# Minibinder design against an Acidithiobacillus DUF192 domain-containing protein

The target is a DUF192 domain-containing protein from Acidithiobacillus.

Target sequence: MSRPGSIWRGGQCLWPRARIADDALSRAWGLLGKHRLEPEQALWLTPCAGVHMWGMRFPLDLLWLDAHGRILALREGLQPWRWAWPGQEGVVATVEAAAGSIERLGLAPGQDLEWRDAMAADLPPLAV

Starting binder sequence: DLDPDKLSKERKKLWDEYESASEGEKEKAFLKFMEKSMEGIKEMKEYFKKQGYKNAVFKNFGN

Computed backbone of the complex, before any changes:
Amino acid sequence: MSRPGSIWRGGQCLWPRARIADDALSRAWGLLGKHRLEPEQALWLTPCAGVHMWGMRFPLDLLWLDAHGRILALREGLQPWRWAWPGQEGVVATVEAAAGSIERLGLAPGQDLEWRDAMAADLPPLAV
Amino acid sequence: DLDPDKLSKERKKLWDEYESASEGEKEKAFLKFMEKSMEGIKEMKEYFKKQGYKNAVFKNFGN
């Protein structure tokens, strides 16, 4: 199952409502049949390099990361029912974000992204 | 030769059948879409592996 967290660039939180999916079962469940991603949401897929948009209804921006979280390549606006491949070695993870996020956040190759797991203190107060 | 666009078109057809299926047929149609999609992922992984990529890993469907 995917788990919640956030994705950061240095001291800046880029996506406070992210999820990480690190097994075969967790990835399709969260996005299949969804209507969109919000700007505050992203999905960190690992291991992952190739992306297919089967069952998607909205476009995505993609970030391809190496083992250190460094952006190696980007794709803007990958459309439903299309696919993308990074075209280079060293990719170990892919971030899927709302279309337009690359431009909005000024994302570029060479920047470093960091995954941070959600902590218990980040849960809604009513979850007790 | 593998044609990723053809794989996508075939899966889209199955997805359209799922979306239009009657309530009693939706589960079967969805499972067919999932089965063919997992086959398609395997084909794409092998295609890029033959191109020399060591870690040809694609986004998978779960469950």

All structures and effects described here come from a structural model, and remain plausible but untested predictions.

## Trial 1: P4F/I41V/N63R

P4F/I41V/N63R is superior to the starting design by the score and becomes the reference, the design on which further changes are made. F4, in the binder's first helix, packs against target W83 as proline did, and its broad ring may suit the tryptophan better. V41, in the second helix, only grazes target H52 and W54, where isoleucine packed on H52. The terminal R63 brushes target D22, while binder D5 loses its hydrogen bond to W83. No single change can be credited.

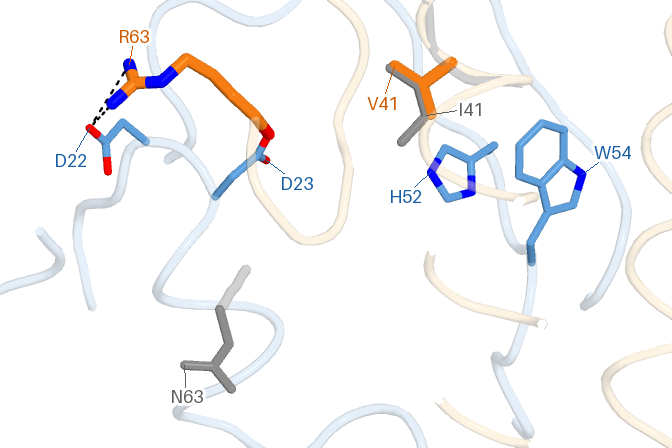
N63R and I41V near target D22, D23, H52 and W54, with old side chains in gray, new ones in orange and target residues in blue. Here and below, any dashes link polar atoms that lie close in one sampled model; the description keeps to bonds found in a majority of the models.

## Trial 2: F33L/M34K/N55A

F33L/M34K/N55A is predicted to diminish binding sharply and is discarded. The model cannot place this variant reliably. In the reference, F33 in the second helix lies against target W54 and W81, whereas binder M34 and N55 make little or no contact. Losing an aromatic ring beside these tryptophans is a plausible cause, though it is not isolated.

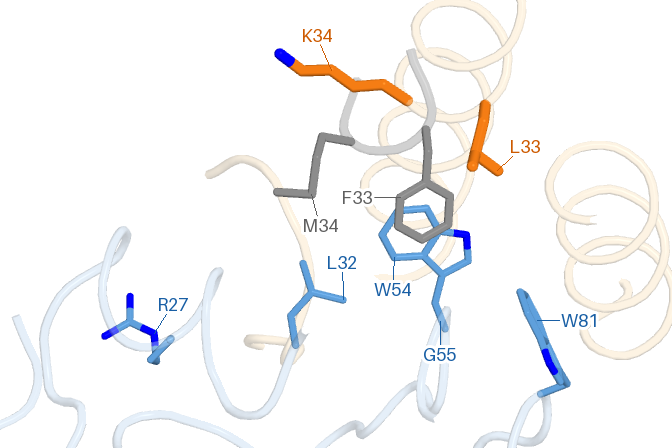
F33L and M34K with target L32, W54, G55 and W81.

## Trial 3: V57N

V57N is predicted to boost binding and is carried forward. In the binder's C-terminal loop, N57 keeps valine's packing on target P47 and its backbone hydrogen bonds to A49 and G50, but no longer packs on C48. Nearby, binder K59 gains packing on target H52 and a hydrogen bond to its backbone. Asparagine may therefore help indirectly, by letting the loop settle more closely along the target.

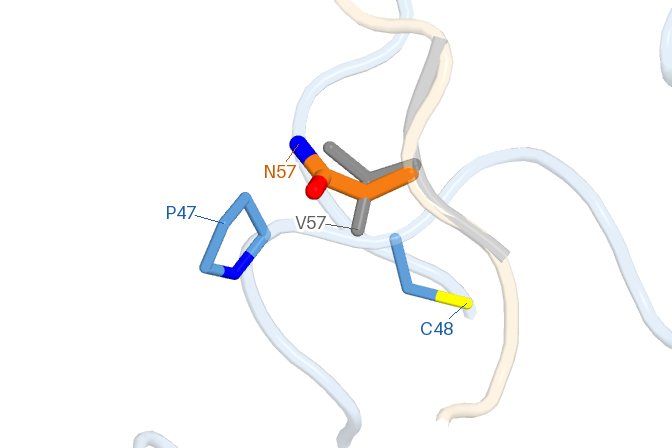
V57N beside target P47 and C48.

## Trial 4: F4G/E19P/F48M/N55D

By the score, F4G/E19P/F48M/N55D is far inferior, and the reference stands. No dependable pose emerges. The changes remove the rings of binder F4 and F48, which cover target W83 and, for F48, W85. They also put a proline into the first helix and replace binder N55, which now hydrogen-bonds to the backbone of target V91 and V92. Any of these could be costly.

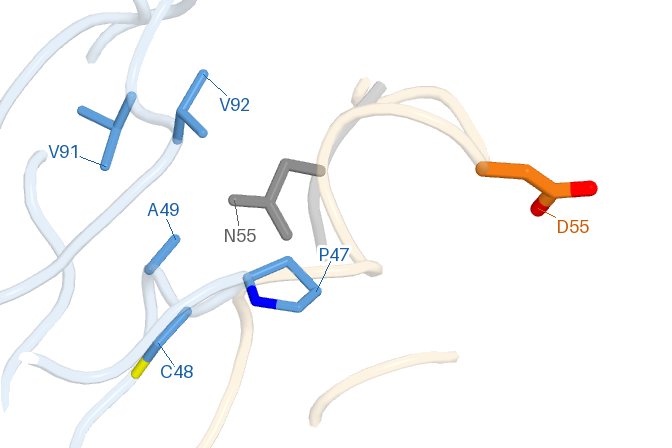
N55D, overlaid on the earlier pose, near target A49, V91 and V92.

## Trial 5: F33L/Y53W/K59L/N60M

A large loss of binding is predicted for F33L/Y53W/K59L/N60M, so it is dropped. Its position on the target is uncertain. Leucine cannot reproduce the salt bridge from binder K59 to target E96, and the F33 ring is again missing. Tryptophan also adds bulk where binder Y53 meets target W85, Q88 and E89. Binder N60 had only glancing contacts to lose.

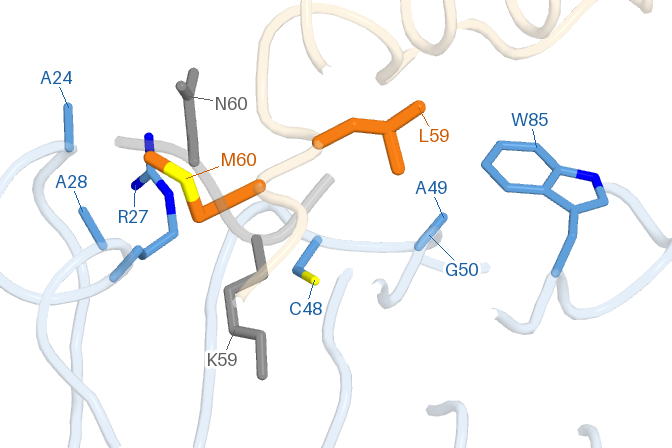
K59L and N60M, overlaid on the earlier pose, with target A24, R27, A28, G50 and W85.

## Trial 6: S8T/Y53F/N55D/N57V

S8T/Y53F/N55D/N57V is inferior by the score and is not kept. Binder T8 retains serine's hydrogen bond to target W54, though not the one to the W81 backbone, and F53 packs much as tyrosine did. The pose shifts and the loop loosens: D55 has no lasting contact, while V57 and K59 lose their backbone bonds to target G50. Aspartate lacks the amide that lets asparagine donate hydrogen bonds, which may contribute, as may undoing V57N.

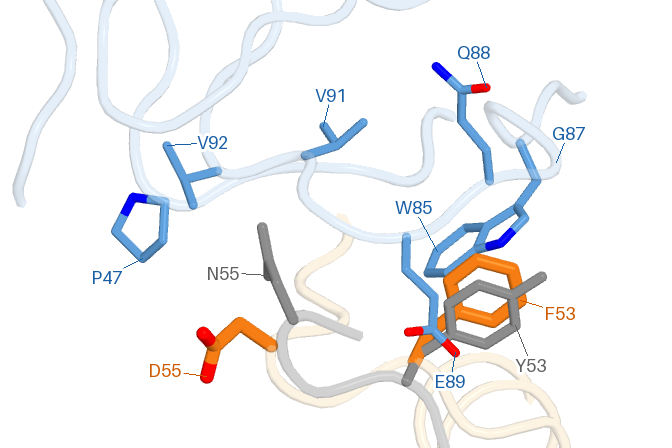
Y53F and N55D with target W85, Q88, E89, V91 and V92.

## Trial 7: F4M/K12R/F33I/M34F

The model predicts that F4M/K12R/F33I/M34F greatly diminishes binding, leaving the reference in place. It finds no convincing pose. Binder F4 and F33 both trade flat rings for aliphatic side chains, which may fit less well against target W83, W54 and W81. The effects of altering binder K12, which rests on W81, and of enlarging M34 near target L32 cannot be separated from this.

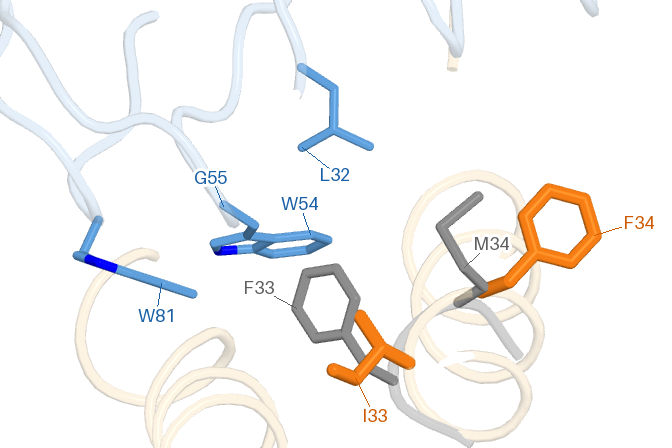
F33I and M34F, overlaid on the earlier pose, beside target L32, W54 and W81.

## Trial 8: F61G

F61G scores as inferior to the reference and is set aside. The phenylalanine, near the binder's C-terminus, packed on target A28. Glycine makes a backbone hydrogen bond to target H52 instead, and binder K59 shifts its packing from H52 to E96. The new bond apparently does not repay the lost nonpolar contact, and glycine may also leave the loop too flexible.

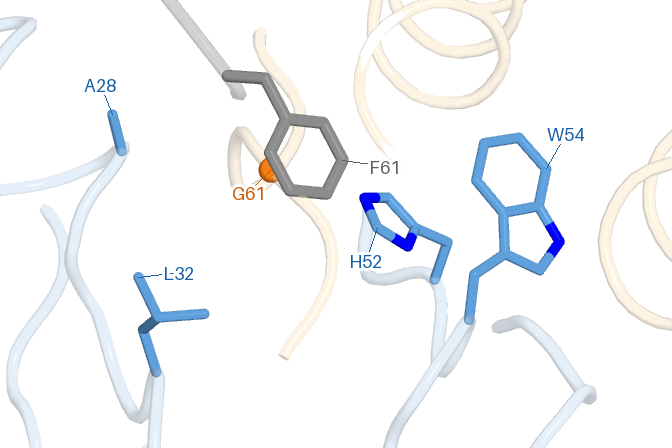
F61G with target A28, L32, H52 and W54.

## Trial 9: F4P/R11N/Y53F/N55D

F4P/R11N/Y53F/N55D is far inferior by the score and goes no further. Binder P4 and N11 still pack on target W83 and W54, respectively, but the pose moves. F53 stays on target W85 while leaving Q88 and E89, D55 loses hold of V91 and V92, and binder N57 loses its backbone bonds to A49 and G50. New contacts from binder M44 and R63 do not appear to compensate. As in trial 6, Y53F/N55D accompanies a loosened loop.

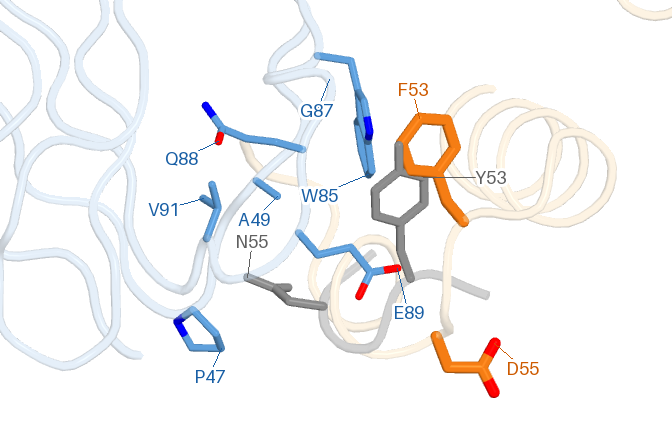
Y53F and N55D near target A49, W85, Q88, E89 and V91.

## Trial 10: F4D/L7R/F33W

Predicted binding falls steeply with F4D/L7R/F33W, and the reference is retained. The binder has no well-defined placement. D4 and R7 bring charges to the face of the first helix that meets target W83 and W54, probably a poor exchange for nonpolar side chains. Binder W33 remains aromatic but may be too large for the space beside target W54 and W81.

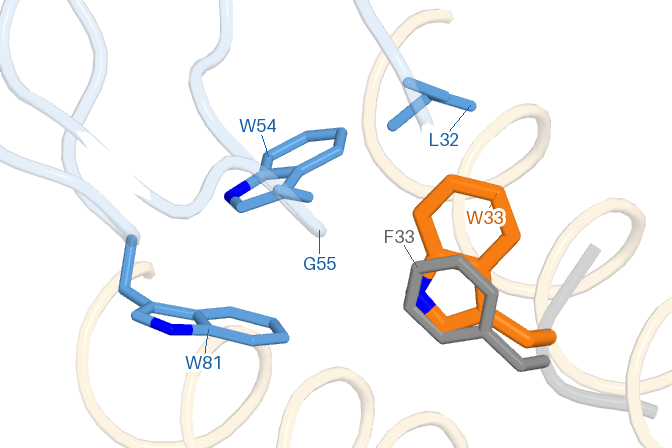
F33W beside target L32, W54, G55 and W81.

## Trial 11: F4L/M44P/N55S

F4L/M44P/N55S proves far inferior by the score and is abandoned. The modelled pose is unreliable. Proline probably disrupts the second helix just where binder M44 packs on target H52 and W54. The F4 ring is also lost, and serine at binder position 55 may be too short to reach the target backbone at V91 and V92.

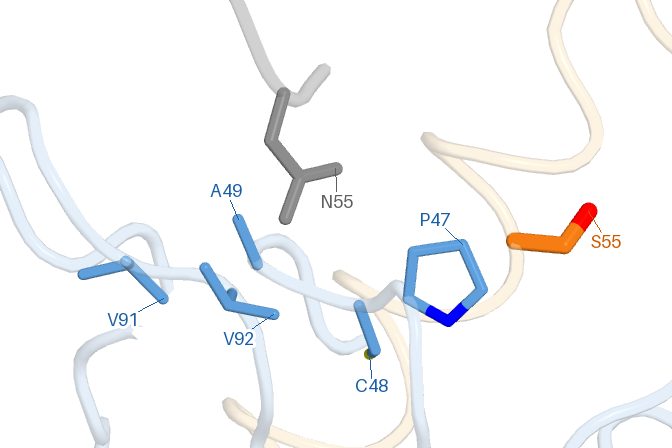
N55S, overlaid on the earlier pose, near target A49, V91 and V92.

## Trial 12: F4Y/S37T/K54E/F58W

F4Y/S37T/K54E/F58W is predicted to diminish binding and is not adopted. Binder Y4 adds hydrogen bonds to target W54 and the R82 backbone, W58 extends its packing to H52 and W83, and T37 stays on W54. However, binder E54 loses the backbone hydrogen bond that K54 made to target E89. Repulsion between the glutamates is a possible cause, but the contacts do not settle it. A broader interface need not score better.

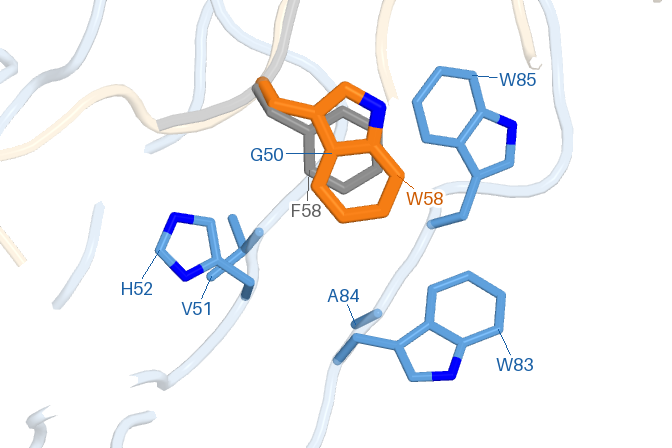
F58W among target G50, V51, H52, W83 and W85.

## Trial 13: F58M

The score rates F58M inferior, so phenylalanine stays. Binder F58 packed on target G50, V51 and W85, whereas methionine reaches only W85. The pose shifts, with binder Y53 leaving target Q88 and E89, and M44 moving from H52 to W83. The rigid phenyl ring seems to seat the loop in a way that a flexible side chain cannot.

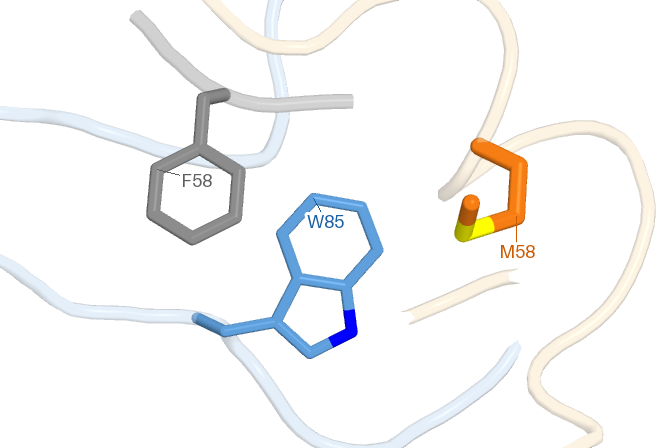
F58M beside target W85.

## Trial 14: R11P/F30Q/L31K/G62N

R11P/F30Q/L31K/G62N is predicted to boost binding and becomes the reference. Binder P11 packs on target W54 as arginine did, and N62 adds packing on target R27. Q30 keeps only a trace of phenylalanine's contact with target W29, and position 31 remains out of contact. Binder L2 now reaches target W83 and F4 spreads onto H52 and W54, while S8 loses its hydrogen bond to W81 and F33 its packing there. Proline may reshape the start of the first helix, but no change is tested alone.

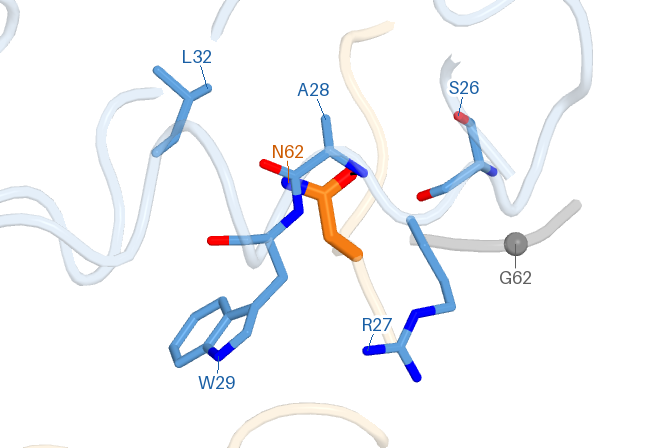
G62N near target S26, R27, A28 and W29.

## Trial 15: E43Q

With E43Q the score is essentially unchanged, and the reference is kept. Neither side chain at this position in the second helix makes lasting contact with the target, so the charge probably matters little. A salt bridge appears between binder D5 and target R82 without evident benefit.

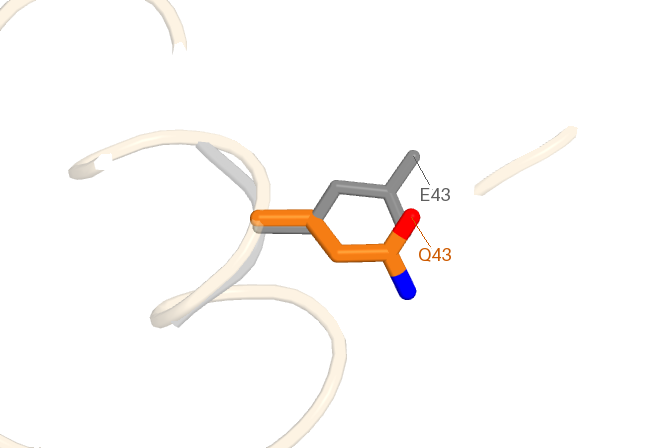
E43Q, with no target residue near enough to show.

## Trial 16: K9A/Q30M/K36R

K9A/Q30M/K36R is inferior by the score and is left out. Binder M30 restores packing on target W29, while positions 9 and 36 stay clear of the target. Binder F33, M34 and K54 gain contacts, but N55 loses its hydrogen bond to the target V92 backbone and K59 its backbone bond to H52. These loop losses may outweigh the gains, though their link to the distant changes is unclear.

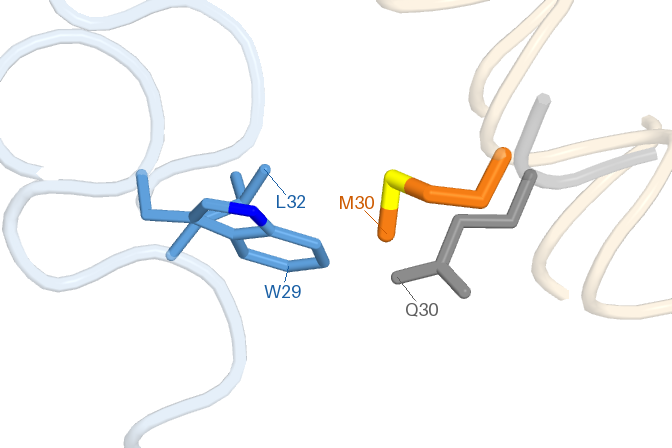
Q30M with target W29 and L32.

## The best design

The design from trial 14 is the best overall, far superior to the start by the score and with a confidently predicted interface. It carries P4F/R11P/F30Q/L31K/I41V/V57N/G62N/N63R.

Final binder sequence: DLDFDKLSKEPKKLWDEYESASEGEKEKAQKKFMEKSMEGVKEMKEYFKKQGYKNANFKNFNR

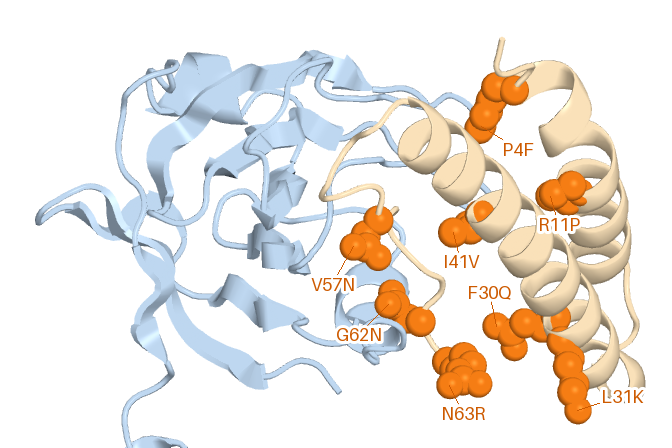
The final complex, with the target in pale blue, the binder in pale orange and the side chains that differ from the start as orange spheres.

## What this target wants from a binder

The predictions favor covering the target's aromatic patch of H52, W54, W81, W83 and W85 with rings and other nonpolar side chains. Binder F4, W15, F33, M44 and F48 do much of this, while S8 hydrogen-bonds to target W54 and E19 pairs with target R57. Every replacement of F4 or F33 scores worse, though always alongside other changes.

They also favor a binder loop that pairs its backbone with target A49, G50 and H52. Single changes support asparagine over valine at 57, phenylalanine over methionine at 58, and phenylalanine over glycine at 61. Combined changes suggest keeping Y53 against target W85, the N55 amide for the backbone of V91 and V92, and a positive K59 for E96.

The predictions argue against stripping these rings, adding charge to the nonpolar face at binder positions 4 and 7, or placing aspartate at 55. Proline is tolerated at 11 but appears only in much poorer variants at 19 and 44. Extra contacts elsewhere seem not to make up for loosening the loop's hydrogen bonds to the target.